Editing a minibinder against a bacterial methylated-DNA--protein-cysteine methyltransferase

A lone tryptophan is the landmark of this site on a bacterial methylated-DNA--protein-cysteine methyltransferase, a DNA repair protein. All the structures below, and every gain, loss or tie in binding, were computed rather than measured.

Target sequence: MSKHRKTKKDNTKHRVMQAISEIPFGKTISYSQLAKNIGEKGKTRYIASFLKLNAYPIAIPCHRVIKKDGDYGNYALGKELKKYLIEWEKKLIKP

Starting binder: NSEEIEEELEEAKELKKQASKNFEELSEEVHKMMEEYEEDEEMQELGKKIEKHLSKSFIKLMTYLEKLIKELEEAQ

A model of the two together, with the target as the first chain:
């Protein structure tokens, strides 16, 4: 009799947090690229929810995840602060 | 299973290390910004807001990760 096995969904949160934390200062990636990077192509909806409800904003730098078309998308601390953070970081890495 | 727990433990420890590195880097950049724009009241308010959220989030994250690591070690 096989034991009931936990799904990978239970561990997705930490994999998302790690992948976001690896986005370099001043860089951004898309939602779909993030999902691809963690091997969870079907988890875009979870990632979008995580970005809106991130309990550790800025420390887990989810402001660096944007939509593929360049739209900033939702953010735990509001879209205006997300825009400022992205633009500020980009200025600091340009000569 | 034991292999999954060991992987989760290593992932949590790596996240703690990466988050700590990011915290130090971002804190330094915020302080540099506030020094460069010392007389810009809007930039001072922005820097203080970023620093406040960063510090609060980092402490909360470290607390969470320490608890998680302890739970995973106990499950081994």
């Amino acid at each position: 009799m096989s034991k009931h096995r936990k799904t990978k969904k239970d561990n997705t949160k930490h994999r998302v947090m790690q992948a976001i934390s690896e986005i370099p200062f001043g860089k951004t990636i898309s939602y779909s690229q993030l999902a691809k990077n963690i091997g969870e192509k079907g988890k875009t909806r979870y990632i979008a929810s995580f970005l809106k409800l991130n309990a550790y904003p800025i420390a887990i730098p989810c402001h660096r995840v944007i939509k593929k078309d360049g739209d900033y998308g939702n953010y735990a601390l509001g879209k205006e602060l997300k825009k400022y953070l992205i633009e500020w970081e980009k200025k600091l890495i340009k000569p | 299973n034991s292999e999954e727990i060991e992987e989760e433990l290593e992932e949590a420890k790596e996240l703690k290390k990466q988050a700590s590195k990011n915290f130090e880097e971002l804190s330094e950049e915020v302080h540099k910004m506030m020094e460069e724009y010392e007389e810009d009241e809007e930039m001072q308010e922005l820097g203080k807001k970023i620093e406040k959220h960063l510090s609060k989030s980092f402490i909360k994250l470290m607390t969470y990760l320490e608890k998680l690591i302890k739970e995973l070690e106990e499950a081994q």

The binder's first helix ran from target Met17, Gln18 and Ser21 to target Phe25 and that tryptophan, Trp88. Its second helix returned past target Tyr84 and Leu85, crossed the target's Tyr56 to Ile60 loop, and reached target His14. Each round edited the incumbent, meaning the best design so far. Residues belong to the binder unless marked as the target's.

1. The edits were Glu11Ile, Gln18Asn and Tyr37Asn. On the first helix, Glu11 had grazed target Arg15 and Gln18 had rested on target Ser21, while Tyr37, in the loop, had no lasting contact. For this trio, the model expected binding to rise, and it became the incumbent. Ile11 lay against target His14 and Arg15, and Asn18 added a hydrogen bond to target Ser21. Asn37 stayed clear. The added packing and shorter amide plausibly helped, although Glu14 now sat near the like charge of target Glu22.

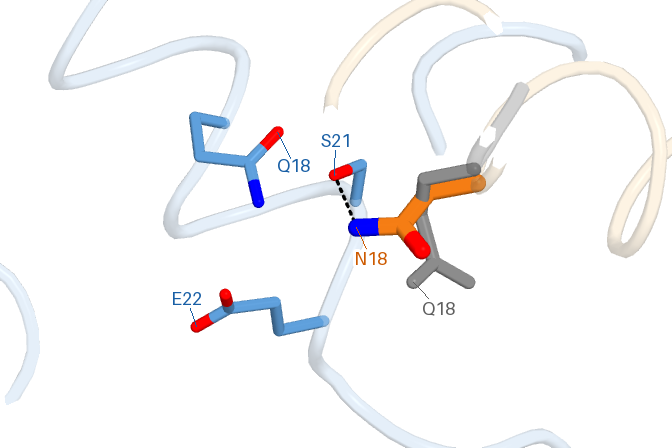
Gln18Asn is shown with the old side chain gray, the new one orange, and target Gln18, Ser21 and Glu22 blue. Only one of the repeated predictions is pictured each time, with dashes for its possible hydrogen bonds; a bond that most other predictions lack is treated as absent in the text.

2. Next came Leu15Ile, Asn22Thr and Leu46Val. Leu15 had touched target Met17 and made a backbone hydrogen bond to target Gln18, Asn22 had skimmed target Ala59, Pro61 and Arg64, and Leu46 had met target Tyr84. The predicted outcome was a tighter binder, so all three were kept. Ile15 contacted target His14, Met17 and Gln18, and Ile11 also reached target Gln18. Thr22 stayed peripheral and Val46 kept its partner. Broader packing along the target helix may explain the gain.

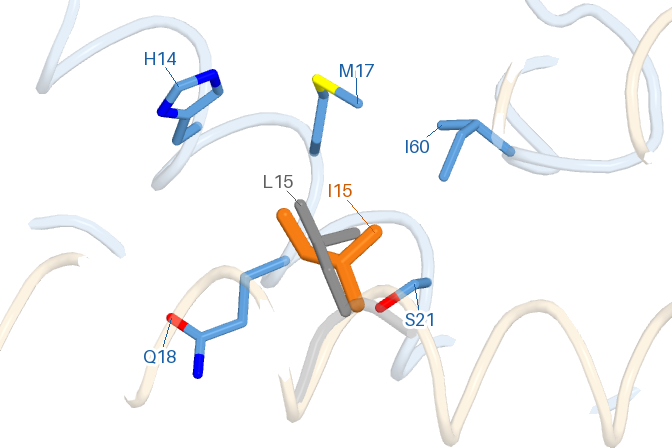
Leu15Ile is shown with target His14, Met17 and Gln18.

3. This round combined Asn18Gln, Glu25Gln and Leu61Met. Asn18 had hydrogen-bonded to target Ser21, Glu25 had brushed target Phe25, and Leu61, on the second helix, had sat against target Tyr56 and Ile60. With these edits included, the binder was predicted to underperform the incumbent badly. Gln18 touched target Ser21 and Glu22 without the hydrogen bond, Gln25 replaced Glu29 against target Phe25, and Met61 kept leucine's partners. The lost bond or methionine's flexibility may have been costly.

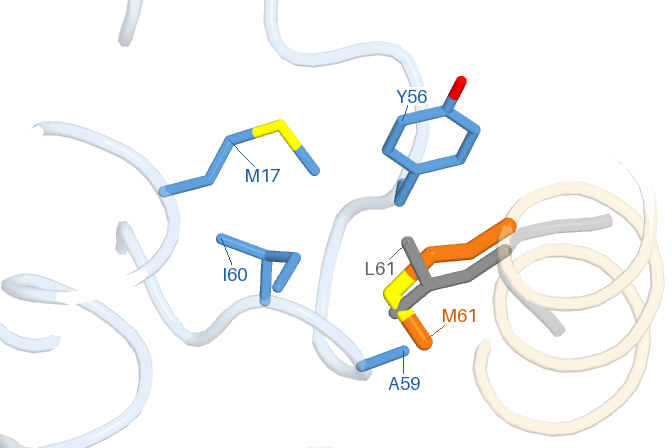
Leu61Met is shown with target Met17, Tyr56 and Ile60.

4. Glu8Asp, His53Asn and Tyr64Glu followed. Glu8 had just reached target Lys6, His53 had leaned on target Leu77, and Tyr64 had contacted target His14 and Tyr56, hydrogen-bonding to the histidine. The computed consequence was greatly weakened binding. The variant could not be placed reliably, so its contacts were unknown. Trading two interface rings for smaller polar groups probably removed useful packing.

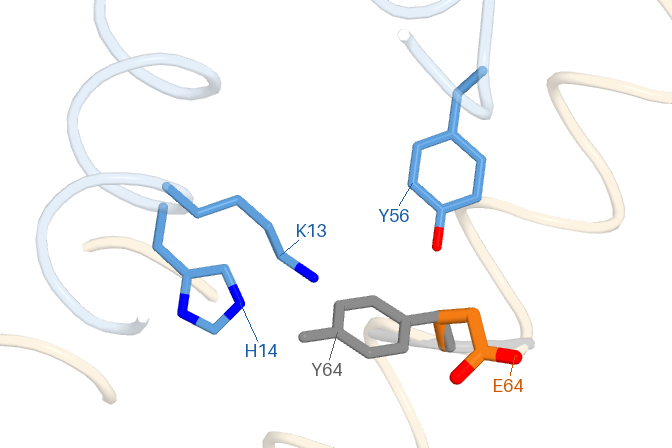
Tyr64Glu is overlaid on the earlier pose near target Lys13, His14 and Tyr56.

5. The edits were Glu14Arg, Asn18Arg and Leu68His. Glu14 had touched target Gln18 near target Glu22, Asn18 had bonded to target Ser21, and Leu68 had met target His14. Predicted affinity was similar to the incumbent's, and nothing was kept. Both arginines formed salt bridges with target Glu22, and His68 retained leucine's contact. The better charge pairing may have been offset by losing the hydrogen bond to target Ser21 and Glu29's contact with target Phe25.

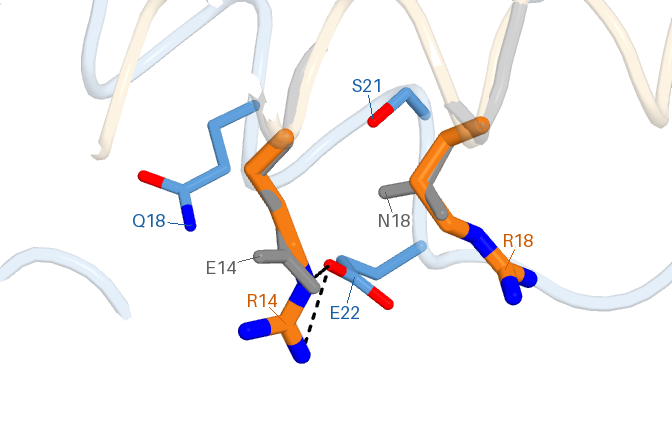
Asn18Arg and Glu14Arg are shown with target Gln18, Ser21 and Glu22.

6. Thr22Leu, Glu25Gln and Leu72Phe came together. Thr22 had lightly touched target Ile58, Ala59 and Arg64, Glu25 had grazed target Phe25, and Leu72 had no regular partner. Benchmarked against the incumbent, the variant ranked far lower for predicted binding. No dependable arrangement emerged. One possibility is that position 22 had too little room for leucine.

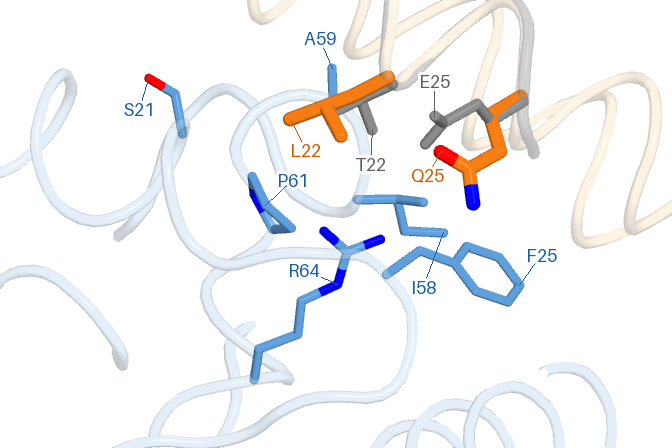
Thr22Leu and Glu25Gln are overlaid on the earlier pose near target Phe25, Ile58, Ala59 and Arg64.

7. This round tried Glu14Asp, Leu54Tyr and Leu61Ile. Glu14 had contacted target Gln18, Leu54 target Ile58 and Ala59, and Leu61 target Tyr56 and Ile60. For this set, the model expected binding to fall. Yet those contacts survived, and Ile61 added target Met17. New hydrogen bonds joined Asp14 to target Gln18, Glu8 to target Asn11, and Lys60 to the backbone of target Ala55. The contacts did not explain the loss.

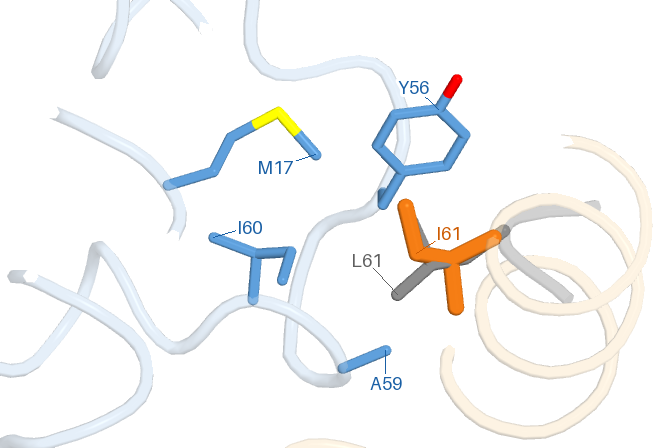
Leu61Ile is shown with target Met17, Tyr56 and Ile60.

8. Next were Glu25Phe, Ser57Asp and Leu61Phe. Glu25 had skimmed target Phe25, while Ser57 and Leu61 had lain against the target's Tyr56 loop, the serine hydrogen-bonding to the backbone of target Pro57. The predicted outcome was a much looser binder, with no trustworthy placement. Aspartate cannot normally donate a hydrogen bond as serine does, and phenylalanine at 61 may have crowded the loop.

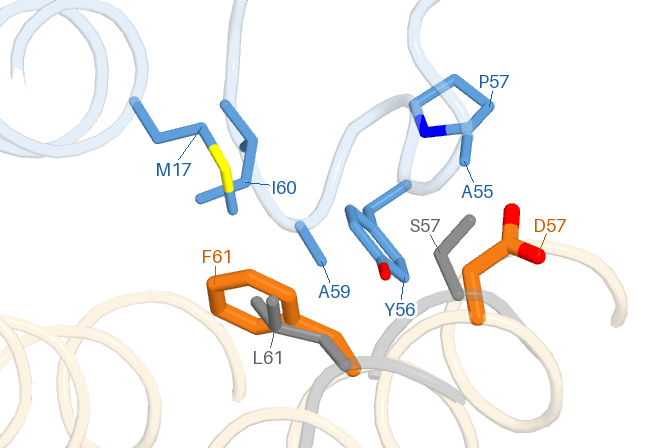
Leu61Phe and Ser57Asp are overlaid on the earlier pose near target Tyr56, Pro57 and Ile60.

9. The edits were Ile11Gln, Tyr64Phe and Leu72Trp. Ile11 had covered target His14 and Gln18, Tyr64 had spanned target His14 and Tyr56, and Leu72 had stood clear. With these included, the binder was expected to trail the incumbent by a wide margin. Gln11 made only glancing contacts, Phe64 kept only target Tyr56, and Trp72 found no partner. Ile15 also lost target His14, suggesting that the packing and hydrogen bond around that histidine mattered.

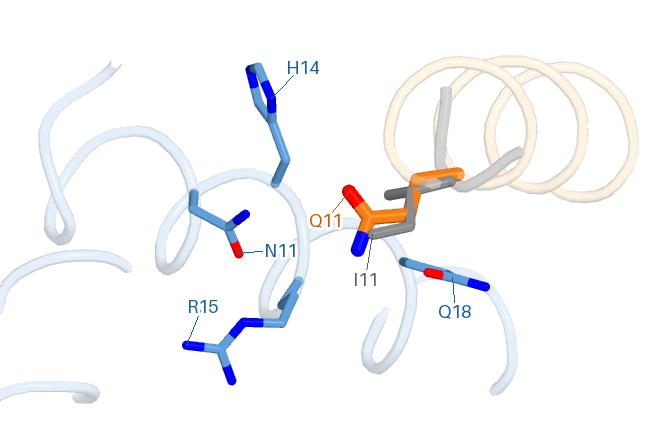
Ile11Gln is shown with target His14, Arg15 and Gln18.

10. Glu14Ile, Glu29Ile and Tyr64Lys followed. Glu14 had touched target Gln18, Glu29 had stretched across target Phe25, Trp88 and Leu92, and Tyr64 had bonded to target His14. The modelled consequence was severely weakened binding, and the geometry was too uncertain to read. Losing tyrosine's ring and hydroxyl was again a plausible cause, though isoleucine may also have lacked Glu29's reach.

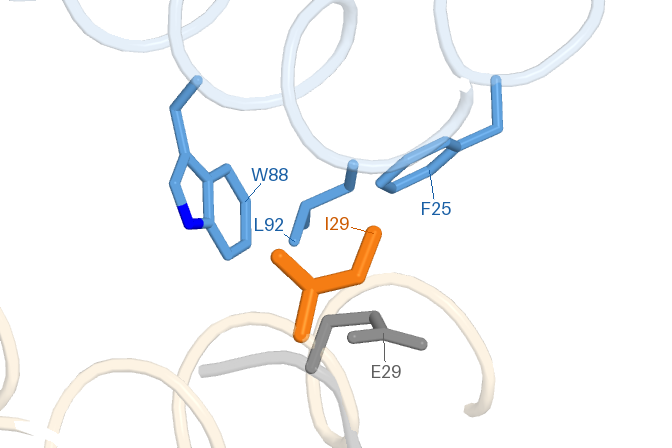
Glu29Ile is overlaid on the earlier pose near target Phe25, Trp88 and Leu92.

11. This round combined Ala19Glu, Glu25Ala and Val46Leu. Ala19 had grazed target Ala59, Glu25 had brushed target Phe25, and Val46 had rested on target Tyr84. Computed affinity was far lower than the incumbent's. Glu19 pressed against target Ala59 and Ile60, positions 25 and 29 both lost target Phe25, and Leu46 kept valine's partner. Pushing a carboxylate against nonpolar residues probably carried a desolvation cost.

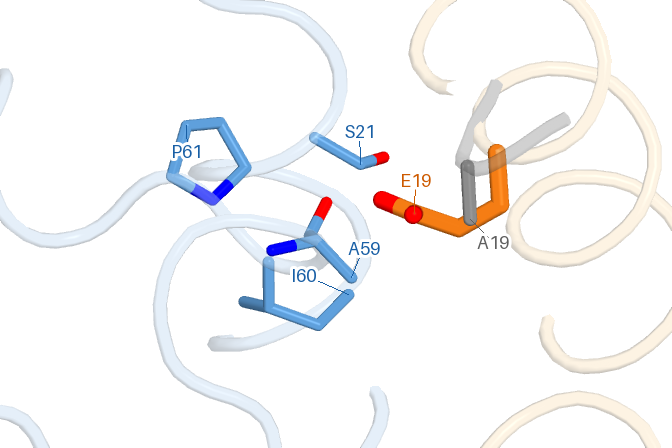
Ala19Glu is shown with target Ala59, Ile60 and Pro61.

12. Next came Glu14Asn, Leu61Arg and Tyr64Asn. Glu14 had met target Gln18, Leu61 target Tyr56 and Ile60, and Tyr64 target His14 and Tyr56. Set against the incumbent, the variant ranked far lower in predicted binding, and its position was unresolved. Two large contacts with target Tyr56 had been given to strongly polar residues, which likely undermined that hydrophobic patch.

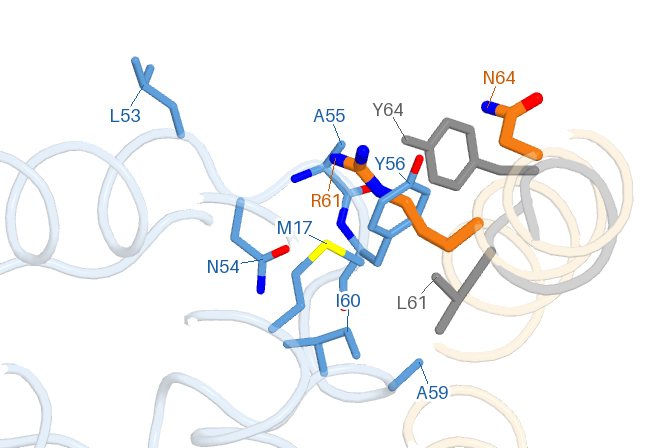
Leu61Arg and Tyr64Asn are overlaid on the earlier pose near target Met17, Tyr56 and Ile60.

13. The edits were Glu4Asp, Ala19Val and Leu26Ile. Glu4 had no lasting contact, Ala19 had just reached target Ala59, and Leu26 had lain against target Phe25 and Trp88. For these, the model expected binding to hold, and the incumbent stayed. Asp4 remained free, Val19 settled on target Ala59, and Ile26 added target Ile58, while Tyr64 lost target Tyr56. Keeping positions 19 and 26 aliphatic apparently preserved an adequate fit.

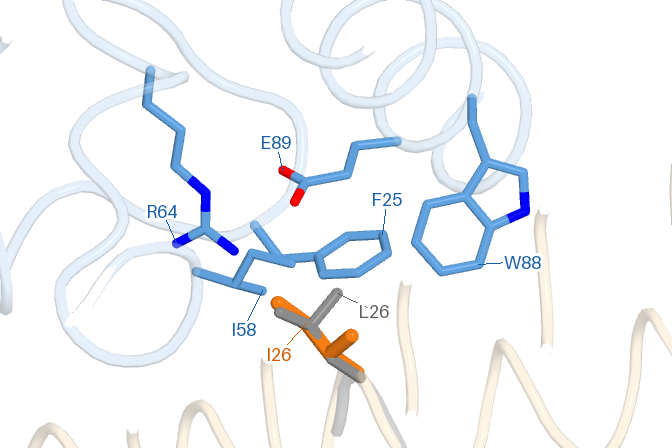
Leu26Ile is shown with target Phe25, Ile58 and Trp88.

14. Glu8Asp, Lys60Ala and Lys70Glu came together. Glu8 had skimmed target Lys6, Lys60 had leaned on target Tyr56, and Lys70 had no regular partner. The predicted consequence was preserved binding, and the edits were not adopted. Asp8 gained a salt bridge to target Lys6 and a hydrogen bond to target Asn11, Ala60 still touched target Tyr56, and Glu70 stayed clear. Polar bonds at the rim may have added little because water competes for them.

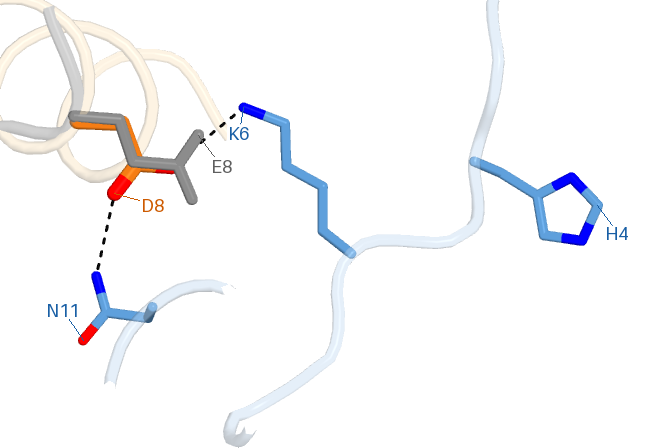
Glu8Asp is shown with target His4, Lys6 and Asn11.

15. This round tried Glu4Gln, Asn18Ser and His53Gln. Glu4 had been free, Asn18 had hydrogen-bonded to target Ser21, and His53 had contacted target Leu77. Modelled affinity was lower than the incumbent's. Gln4 grazed target Thr7, Gln53 kept histidine's partner, and Ser18 touched target Ser21 without the bond. Serine may have been too short, or glutamine a poor substitute for the ring.

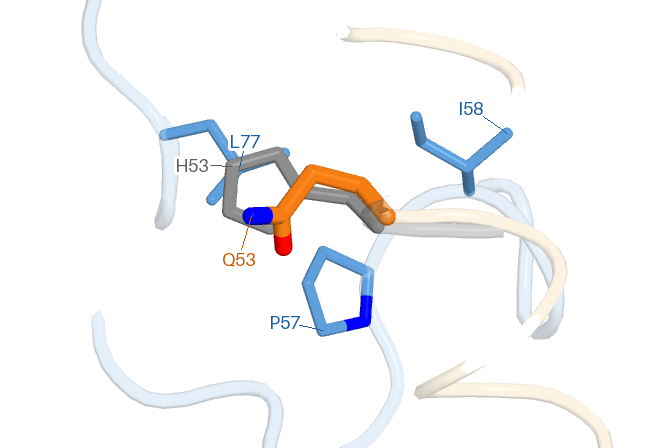
His53Gln is shown with target Pro57, Ile58 and Leu77.

16. Next were Glu8Asp, Met43Ser and Leu61Lys. Glu8 had brushed target Lys6, Met43 had grazed target Tyr84, and Leu61 had sat against target Tyr56 and Ile60. With all three included, the binder was predicted to fall far behind the incumbent, and no credible complex emerged. Since Glu8Asp was tolerated in round 14, a charge in the nonpolar patch at 61 seemed the likelier problem, though Met43Ser could have contributed.

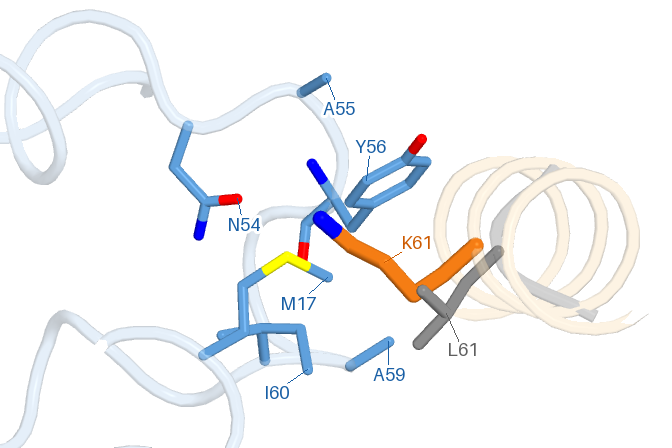
Leu61Lys is overlaid on the earlier pose near target Met17, Tyr56 and Ile60.

17. The edits were Ile11Phe, Leu26Ser and Leu61Lys. Ile11 had touched target His14 and Gln18, Leu26 target Phe25 and Trp88, and Leu61 target Tyr56 and Ile60. Predicted affinity was far below the incumbent's, with no reliable placement. Removing both leucines probably weakened two hydrophobic patches at once, leaving the effect of Phe11 unknown.

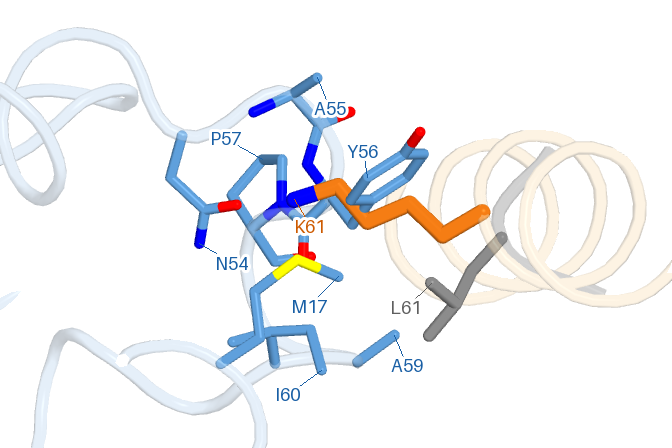
Leu61Lys is overlaid on the earlier pose near target Tyr56, Pro57 and Ile60.

18. Glu4Asp, Glu25Lys and Met33Ile followed. Glu4 had stood clear, Glu25 had skimmed target Phe25, and Met33 had rested on target Trp88. Benchmarked against the incumbent, the variant ranked about equally for predicted binding and was set aside. Asp4 stayed free, Lys25 lay against target Phe25, and Ile33 and Met43 met target Trp88, which Leu26 and Glu29 lost. Ile50 left target Tyr84, while Glu42 hydrogen-bonded to it but approached the like charge of target Glu80. These exchanges seemed to cancel.

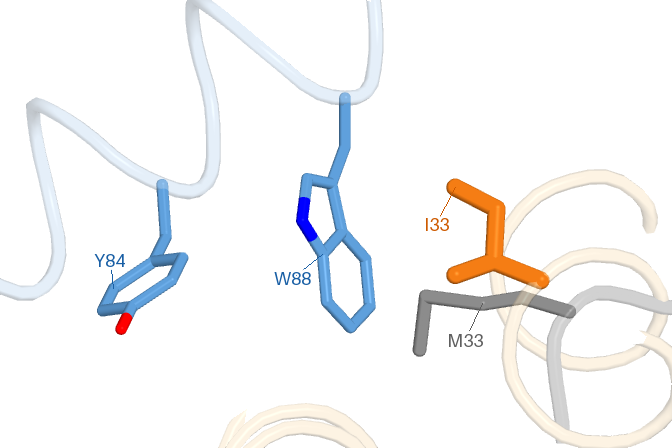
Met33Ile is shown with target Tyr84 and Trp88.

19. This round combined Ile15Asn, Val30Leu and Leu61Asp. Ile15 had covered target His14, Met17 and Gln18, Val30 had touched target Trp88, and Leu61 had met target Tyr56 and Ile60. For this set, the model expected binding to fall steeply and could not settle on an arrangement. An amide and a carboxylate were probably poor replacements for the nonpolar side chains at 15 and 61.

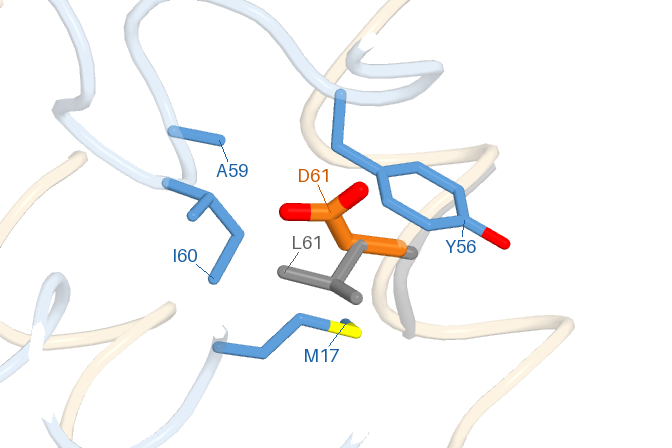
Leu61Asp is overlaid on the earlier pose near target Met17, Tyr56 and Ile60.

The best design by prediction came from round 2 and carried Glu11Ile, Leu15Ile, Gln18Asn, Asn22Thr, Tyr37Asn and Leu46Val. Its interface was modelled confidently, and it was expected to bind better than the starting design.

Final binder: NSEEIEEELEIAKEIKKNASKTFEELSEEVHKMMEENEEDEEMQEVGKKIEKHLSKSFIKLMTYLEKLIKELEEAQ

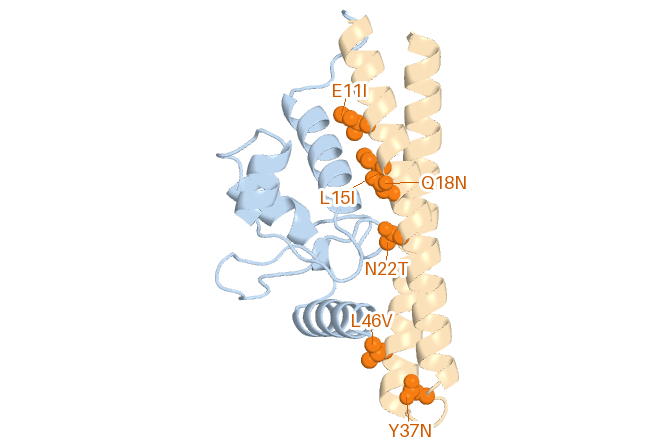
The final complex is shown with the target pale blue, the binder pale orange, and side chains that differ from the start as orange spheres.

Because edits always came in groups, this target's preferences at single positions remain inferences. On the first helix, the predictions favored isoleucines at 11 and 15 against target His14, Met17 and Gln18, and Asn18 hydrogen-bonding to target Ser21. Arginines at 14 and 18 paired with target Glu22 only broke even. Around target Phe25 and Trp88, the favored design used Leu26, Glu29, Val30 and Met33, with isoleucine tolerated at 26 or 33.

On the second helix, the predictions favored Leu61 against target Tyr56 and Ile60, and Tyr64 offering both ring and hydroxyl to target His14. Every variant that replaced either was predicted to bind worse, even when the swap was conservative. Thinner evidence supported keeping His53, Leu54 and the small hydrogen-bond donor Ser57 along the target's loops.

The predictions disfavored designs with charge at 19, 57 or 61, polar replacements at 11, 15 or 26, or leucine at 22. They gave no net reward to variants with extra salt bridges at the rim, and favored snug nonpolar packing supported by a few well-placed hydrogen bonds.